# Designing a minibinder for serine O-acetyltransferase

The target is serine O-acetyltransferase from Pseudomonadota.

Target sequence: MISADKADWQRETPRFFWDPSRKLLSSIRGYQSSKNKQNLYTYFHSKLIVLRYRFWSIITGAEIPINGNLGGGLLIPHPNGIVIHPDAYIRVNCLIHQQVTIGVNRKSYKPSTIAGHVDIGAGAKIIGYINIGAHALIGANSVVINDVEAYAIVGGIPAKVIVHTNKNVSSKKFR

Starting binder: SSFAAELLRDLATYYGEKASPEIRLFAAIVQGADAKGVERLKKESPEQLEIFLEAARRFVEEFPDELEALQ

Folding the sequences together gives this model.
């Protein structure tokens, strides 16, 4: 139902005057759209946009980088304690709950790539050079240190596959 | 400038004189003020506006260096 390839920007559209999570994302989108212009007005305007971003970052308690690689349609309904490495790639229509960490490990210092329509449960830690496939579900409080297949539901410490939700994987479900 | 003045006028009308001009300007900036932002302020409950104005007031008090960008 939810696309892994086409951003649903309505998911990021602020619903209320006080909608901190969407206001934070809006500030990031505004900054990134403005930085390709080079004039005095753009310079002054970018300082105001950074102020907006700082305000909503403090209000939300999220550490989502202003220069992040974030696909559209991102949902962060409880942004508190989210920490995303600036070089991580997050594709379209993802859902990230509170206290999620997306980081690098000491070996590679290379970023994770999270495909479209991935749901990341509260408190999950995604650490290292990891590819998470589309439509995957990351269980709450899991520690993900290995690649996750598309449509997989994973959980635990370290995270292991629990089940696949892909209807074309019926023969593998028996094992 | 006329956009900022218009937003500040609407905030003053909706919330009265509870917020100083500096706080009203800050609120307009952080809301990403445009014509739709003004309409949303007029439609929001007084409770949500009060929460926002208190958060803005605290931010200005606790992080005055962040306001240098307005200079």
């Amino acid at each position: 139902m939810i696309s892994a390839d086409k951003a649903d920007w309505q998911r990021e559209t602020p619903r209320f005057f006080w909608d901190p999570s969407r206001k934070l994302l809006s500030s990031i989108r505004g900054y990134q759209s403005s930085k390709n212009k080079q004039n005095l007005y753009t310079y002054f305007h970018s300082k105001l946009i950074v102020l907006r971003y700082r305000f909503w970052s403090i209000i939300t308690g999220a550490e989502i980088p202003i220069n992040g690689n974030l696909g559209g349609g991102l949902l962060i309904p409880h942004p508190n304690g989210i920490v995303i490495h600036p070089d991580a790639y997050i594709r379209v229509n993802c859902l990230i709950h509170q206290q999620v960490t997306i980081g690098v490990n000491r070996k590679s210092y290379k970023p994770s790539t999270i495909a479209g329509h991935v749901d990341i449960g509260a408190g999950a830690k995604i650490i290292g050079y990891i590819n998470i496939g589309a439509h995957a579900l990351i269980g709450a409080n899991s520690v993900v240190i290995n690649d996750v297949e598309a449509y997989a539901i994973v959980g635990g410490i370290p995270a292991k596959v629990i089940v696949h939700t892909n209807k074309n994987v019926s023969s593998k479900k028996f094992r | 400038s006329s956009f900022a003045a218009e937003l500040l006028r609407d905030l003053a009308t909706y919330y009265g004189e509870k917020a100083s001009p500096e706080i009203r300007l800050f609120a307009a900036i952080v809301q990403g003020a445009d014509a739709k932002g003004v309409e949303r302020l007029k439609k929001e409950s007084p409770e949500q506006l009060e929460i926002f104005l208190e958060a803005a007031r605290r931010f200005v008090e606790e992080f005055p260096d962040e306001l240098e960008a307005l200079q």

All structures and outcomes here come from computation, and none has been measured in an experiment.

## The binder's helices and connecting loops

How does Q48E/F63I/A69I in the binder affect the predicted favourability of binding?

It goes down, so the starting binder remains the template, the best design so far on which each new one is built. The swaps add a negative charge to helix 4, replace an aromatic loop residue with a branched one and enlarge a side chain in helix 5. Neither binder has a reliable position on the target, so no contact explains the loss.

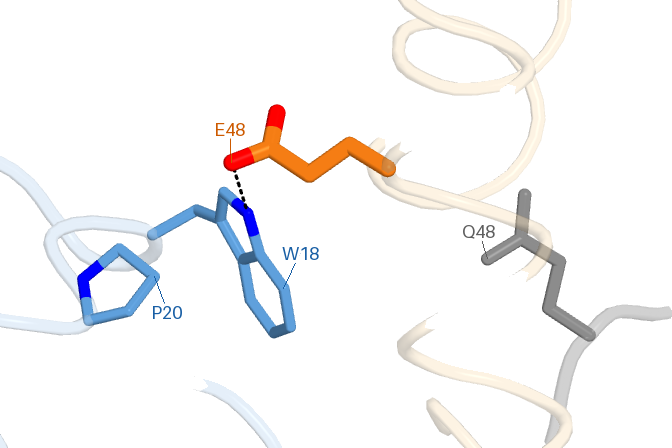
Binder swap Q48E near target W18 and P20, with the old binder laid onto the new pose, the old side chain gray, the new one orange and target residues blue. Each close-up shows one of several predicted models, with close polar atoms joined by dashes; the text counts only contacts that most of the models share.

Where does K42R belong: predicted stronger binder, weaker binder or no change?

It is a predicted weaker binder. Arginine keeps the positive charge in helix 3 but spreads it over a broader, flatter group. Both placements are uncertain, leaving the cause unknown.

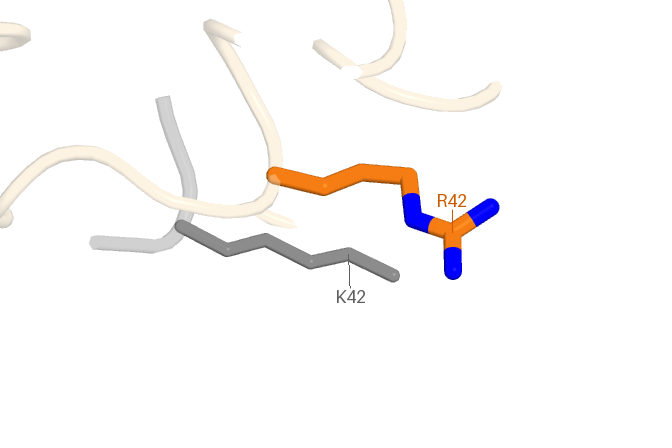
Binder swap K42R, with no target residue close enough to draw.

Does the Q48R design retain, exceed or fall short of the template's computed binding?

It falls short. A neutral amide in helix 4 becomes a longer, positive side chain, and no dependable pose emerges. Both charges have now appeared at binder position 48 in poorer designs, although only arginine is tested alone.

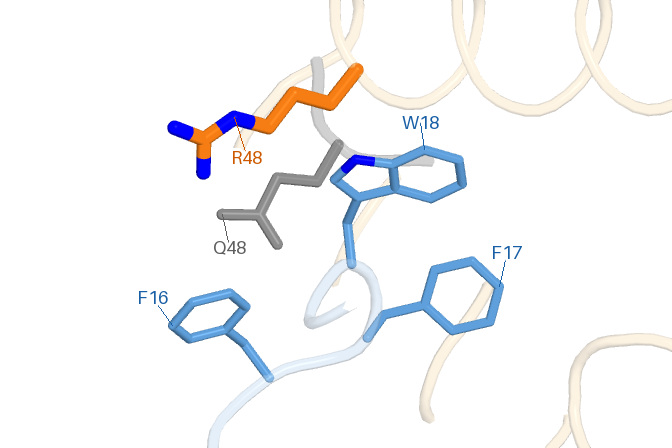
Binder swap Q48R with target F16, F17 and W18.

True or false: with I29E/E44S/F52V, the binder is predicted to bind less well than the template?

True. Helix 2 trades a hydrophobic side chain for an acid, helix 3 loses an acid, and helix 4 loses an aromatic ring. Having less nonpolar surface to bury could be the cost, but there are no trustworthy contacts to support that inference.

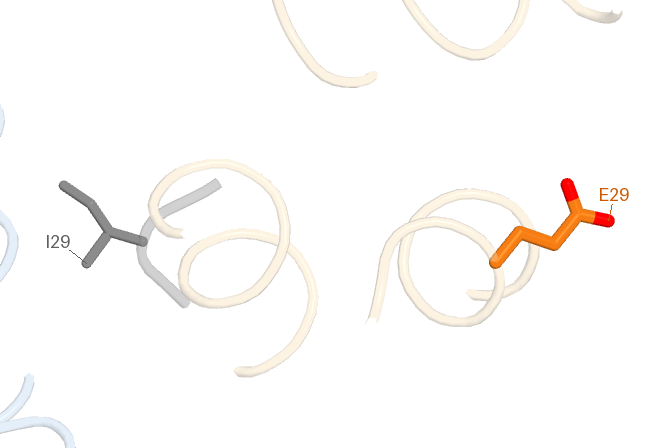
Binder swap I29E, with the old binder laid onto the new pose and no target residue within drawing range.

What happens to the computed favourability of binding with R40A/E44F/E54R?

It drops. Two charged residues in helix 3 become nonpolar, and a charge in helix 4 turns from negative to positive. The added hydrophobic surface brings no settled placement, and the effects of the swaps cannot be separated.

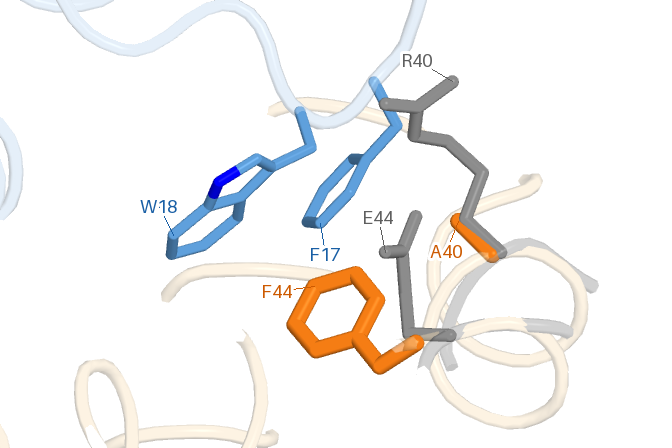
Binder swaps E44F and R40A with target F17 and W18, the old binder overlaid on the new pose.

Is E66S expected to give a stronger binder, a weaker binder or no change?

The prediction is a weaker binder. Serine removes both the reach and the negative charge of glutamate in helix 5. That could cost an attraction to a basic target residue, though neither model is firm enough to establish such a pairing.

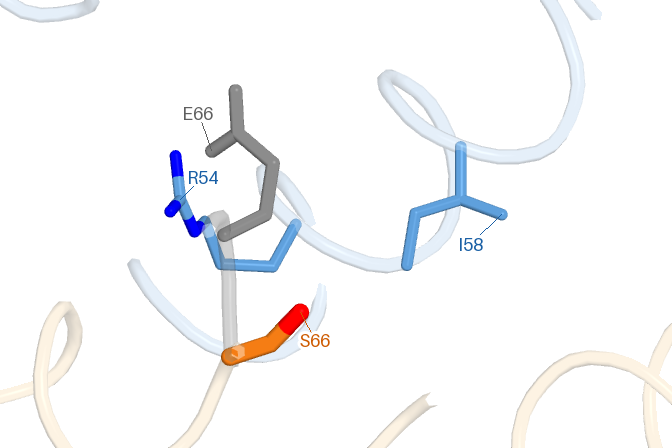
Binder swap E66S with target R54 and I58, the old binder overlaid on the new pose.

Does I29V/R40E/F52Y match, surpass or fall short of the template's predicted binding?

It falls short. The swaps shorten a branched side chain in helix 2, reverse a charge in helix 3 and add a hydroxyl to a ring in helix 4. The binder's position stays unresolved, and no single swap can be blamed.

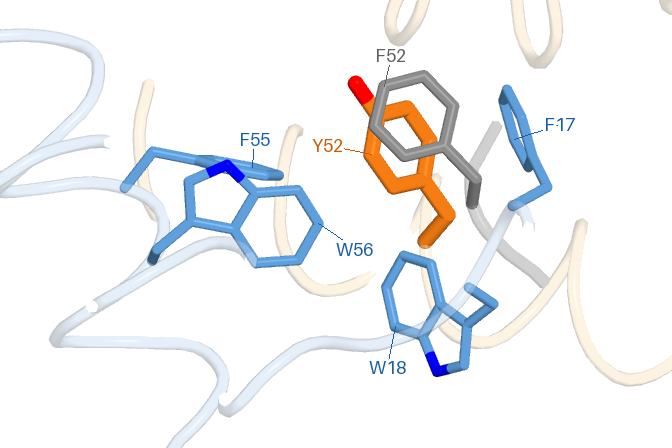
Binder swap F52Y with target F17, W18, F55 and W56.

True or false: Q31V leaves the binder with weaker modelled binding than the template?

True. Valine replaces a flexible polar side chain in helix 2 with one that branches next to the backbone, a shape that helices generally accommodate less well. This is only a possible reason, since neither design docks convincingly.

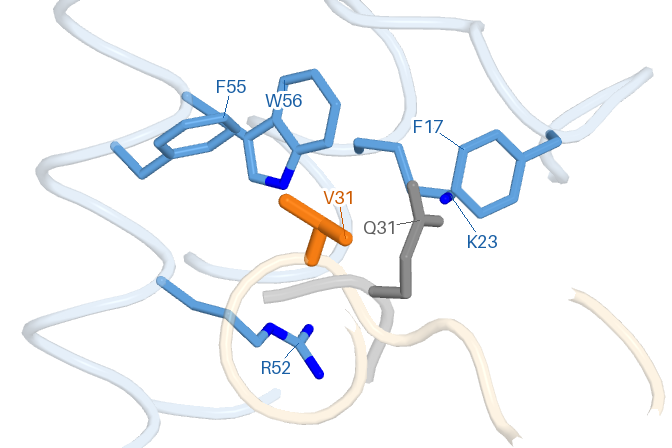
Binder swap Q31V with target F17, K23, R52, F55 and W56.

How does the predicted favourability of binding respond to F26L/F63I/L70F?

It goes down. Aromatic rings leave helix 2 and a loop, while a new one appears in helix 5. All three positions stay hydrophobic, and the uncertain models cannot say which change of shape matters.

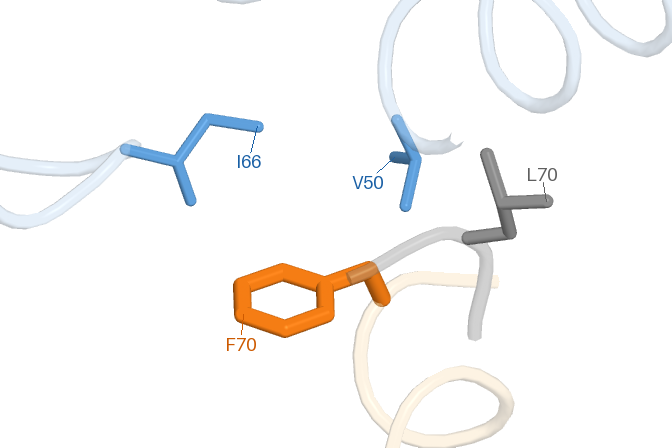
Binder swap L70F with target V50 and I66, the old binder laid onto the new pose.

Which bin fits R40F/E44D: stronger, weaker or unchanged predicted binding?

Predicted binding is weaker, and the template is still the starting sequence. Helix 3 exchanges a positive charge for an aromatic ring, and the acid one turn along becomes shorter. With no reliable interface before or after, the loss goes unexplained.

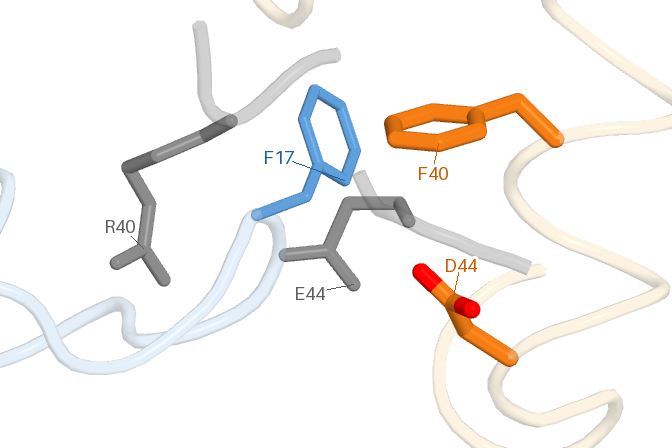
Binder swaps R40F and E44D with target F17, the old binder laid onto the new pose.

Does the L25A/Q31G/F63H design retain, exceed or fall short of the template's computed binding?

It exceeds it by a wide margin and becomes the template. The binder now has a credible position on the target. In helix 2, binder A25 makes no lasting contact, while G31 just grazes target F17 and K23. In the loop, binder H63 rests against target I58.

Smaller side chains on helix 2 may let it approach the target more closely, and histidine keeps a flat ring for packing while being more polar than phenylalanine. These are inferences, and the gain belongs to the swaps as a group.

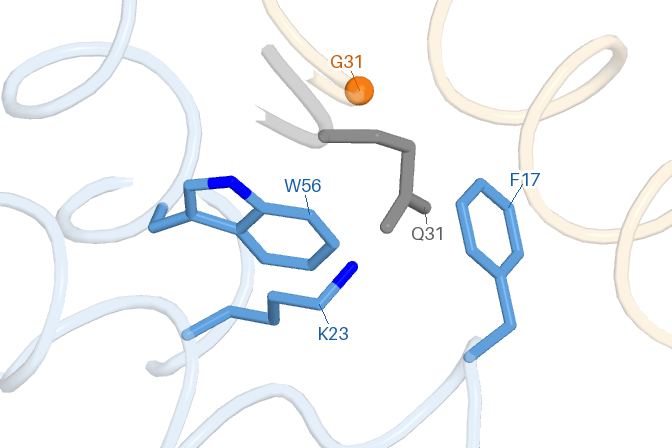
Binder swap Q31G with target F17, K23 and W56.

## The surface around target F55

True or false: with F52I/A56F/F59I, the binder is no longer expected to bind as well as the template?

True, and the predicted loss is large. In the template's helix 4, F52 nestles among target F17, W18, F55 and W56, while F59 lies against target L51, F55 and I58. Binder A56 only brushes target F55. After the swaps, the binder has no reliable placement.

Isoleucine at position 52 may fill the aromatic cluster poorly, and a ring at position 56 may crowd target F55. Neither effect is isolated from the other or from F59I.

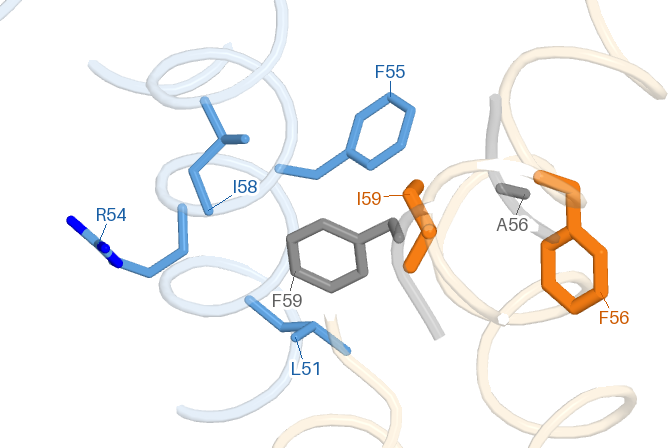
Binder swaps F59I and A56F with target L51, R54, F55 and I58, the variant laid onto the earlier pose.

How is the computed favourability of binding affected by F26L/V30I/A55P?

It falls sharply, and the template stays. Beforehand, binder F26 meets target L51 and F55, binder V30 meets target L51, R52 and F55, and binder A55 sits against target W18 and F55. Afterwards, the pose is no longer dependable.

Proline lacks the backbone NH needed for a helical hydrogen bond, so it may distort helix 4. However, the other swaps also reshape the surface facing target F55 and could share the blame.

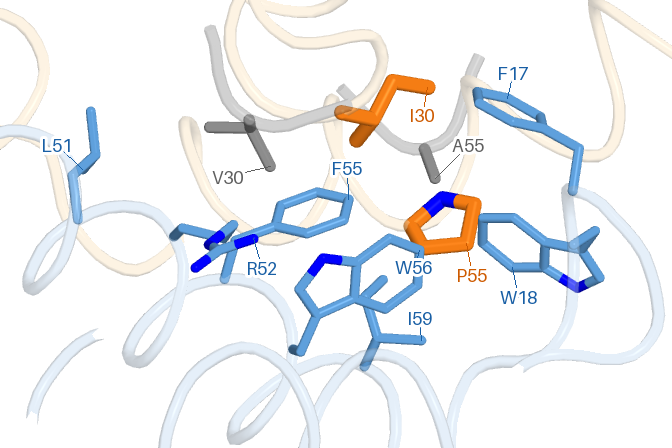
Binder swaps V30I and A55P with target residues including W18, L51, R52 and F55, the variant laid onto the earlier pose.

## The binder's outer surface

Does E22S/R40E count as a predicted stronger binder, a weaker binder or no change?

It is predicted to be a much stronger binder, and both swaps join the template. Neither position 22 in helix 2 nor position 40 in helix 3 touches the target consistently, before or after. The contacts shift elsewhere, as binder I29 comes to rest on target L51. Binder F26 leaves target L51, binder V30 leaves target R52, and binder Q48 loses its hydrogen bond to the backbone of target F17.

These shifts do not readily explain so large a gain. The binder becomes more negative overall, which might suit a target site bearing K23, K47, R52 and R54. Yet R40E also appears in the poorer I29V/R40E/F52Y design, so added negative charge is no guarantee, and neither swap earns the credit alone.

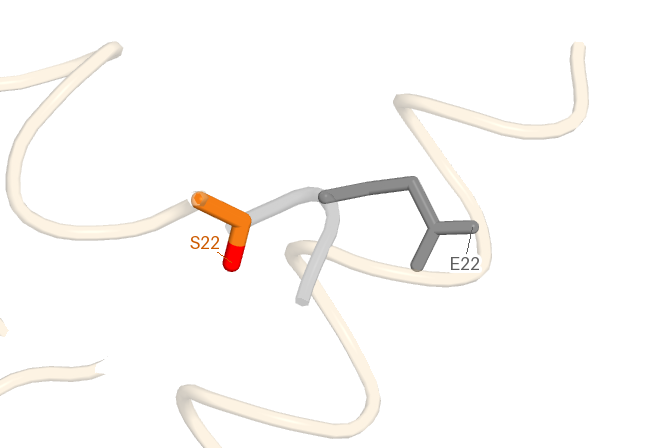
Binder swap E22S, with the old binder laid onto the new pose and no target residue near enough to show.

## The patches at target F17 and I58

Does L41W/F59A keep, exceed or fall short of the template's modelled binding?

It falls far short and is set aside. In the template, L41 of helix 3 leans on target F17, and F59 of helix 4 covers target L51, F55 and I58. The new design cannot be placed with confidence. Tryptophan may be too bulky beside target F17, alanine may leave the other hydrophobic patch uncovered, or both may contribute.

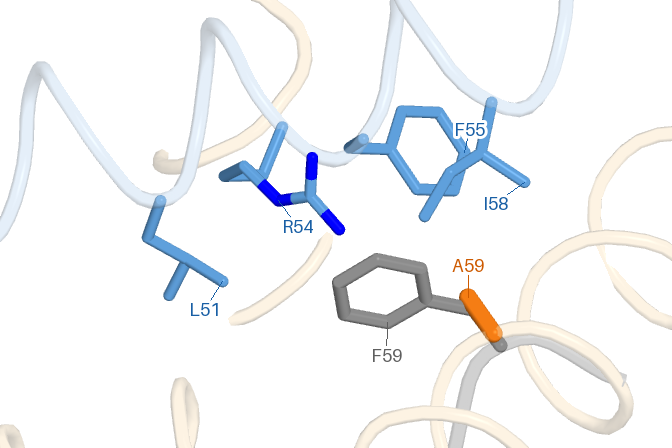
Binder swap F59A with target L51, R54, F55 and I58, the variant overlaid on the earlier pose.

True or false: with F59L, the binder is predicted to bind less well than the template?

False; it is predicted to bind better, and the swap is kept. Leucine preserves the contacts that phenylalanine makes with target L51, F55 and I58, and also reaches target R54. In helix 2, binder A27 now touches target F17, and the backbones of binder A28 and I29 form hydrogen bonds with target R52. In exchange, binder I29 parts from target L51 and binder H63 from target I58.

This swap is tested alone, so the gain can be assigned to it. A plausible reading is that leucine is large enough to cover the patch, yet compact enough to let helix 2 settle differently. The poorer designs with isoleucine or alanine here carry other swaps, so they cannot show how those residues would fare alone.

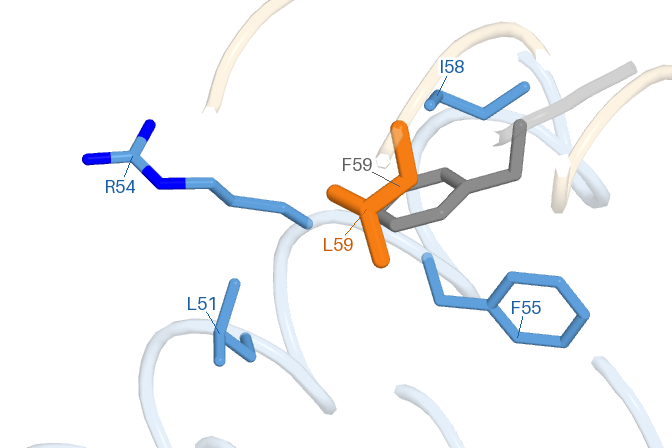
Binder swap F59L with target L51, R54, F55 and I58.

## The whole interface

The best design carries E22S/L25A/Q31G/R40E/F59L/F63H. Its interface is modelled with confidence, and its predicted binding is far better than that of the starting binder.

Final binder: SSFAAELLRDLATYYGEKASPSIRAFAAIVGGADAKGVEELKKESPEQLEIFLEAARRLVEEHPDELEALQ

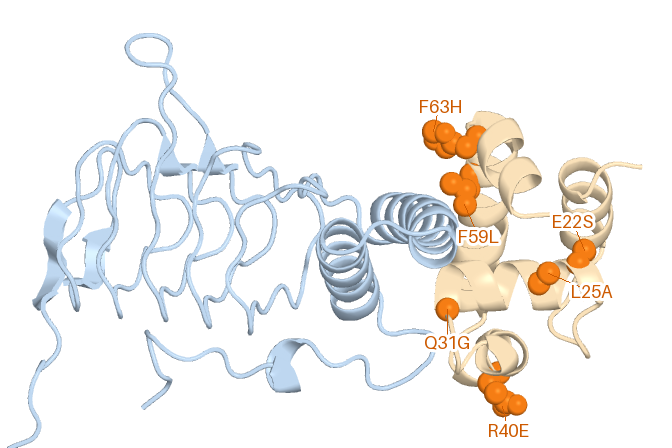
The final complex, with the target pale blue, the binder pale orange and side chains that differ from the start as orange spheres.

The predictions favour a hydrophobic face fitted around target F17, W18 and F55. Binder F52 supplies an aromatic ring that meets each of them. Around it, binder A27, V30, V38 and L41 cover target F17, binder L41, Q48 and I51 flank target W18, and binder F26, V30, A55 and L59 enclose target F55. Leucine is preferred to phenylalanine at binder position 59, and binder L70 extends the nonpolar surface to target K47, L48 and L51.

They also favour partners for the target's basic residues. Binder D34 forms a salt bridge with target K23 and a hydrogen bond with the backbone of target F17, binder E66 pairs with target R54, and the backbone of helix 2 engages target R52. Small residues at binder positions 25 and 31 with histidine at 63 are favoured as a set, as are S22 and E40 away from the contact surface.

The predictions argue against K42R, Q48R, Q31V and E66S, each tested alone on the starting binder. On the less direct evidence of combined swaps, they also favour keeping the ring at binder position 52 and avoiding bulky aromatics at 41 and 56, proline at 55, and a side chain as small as alanine at 59.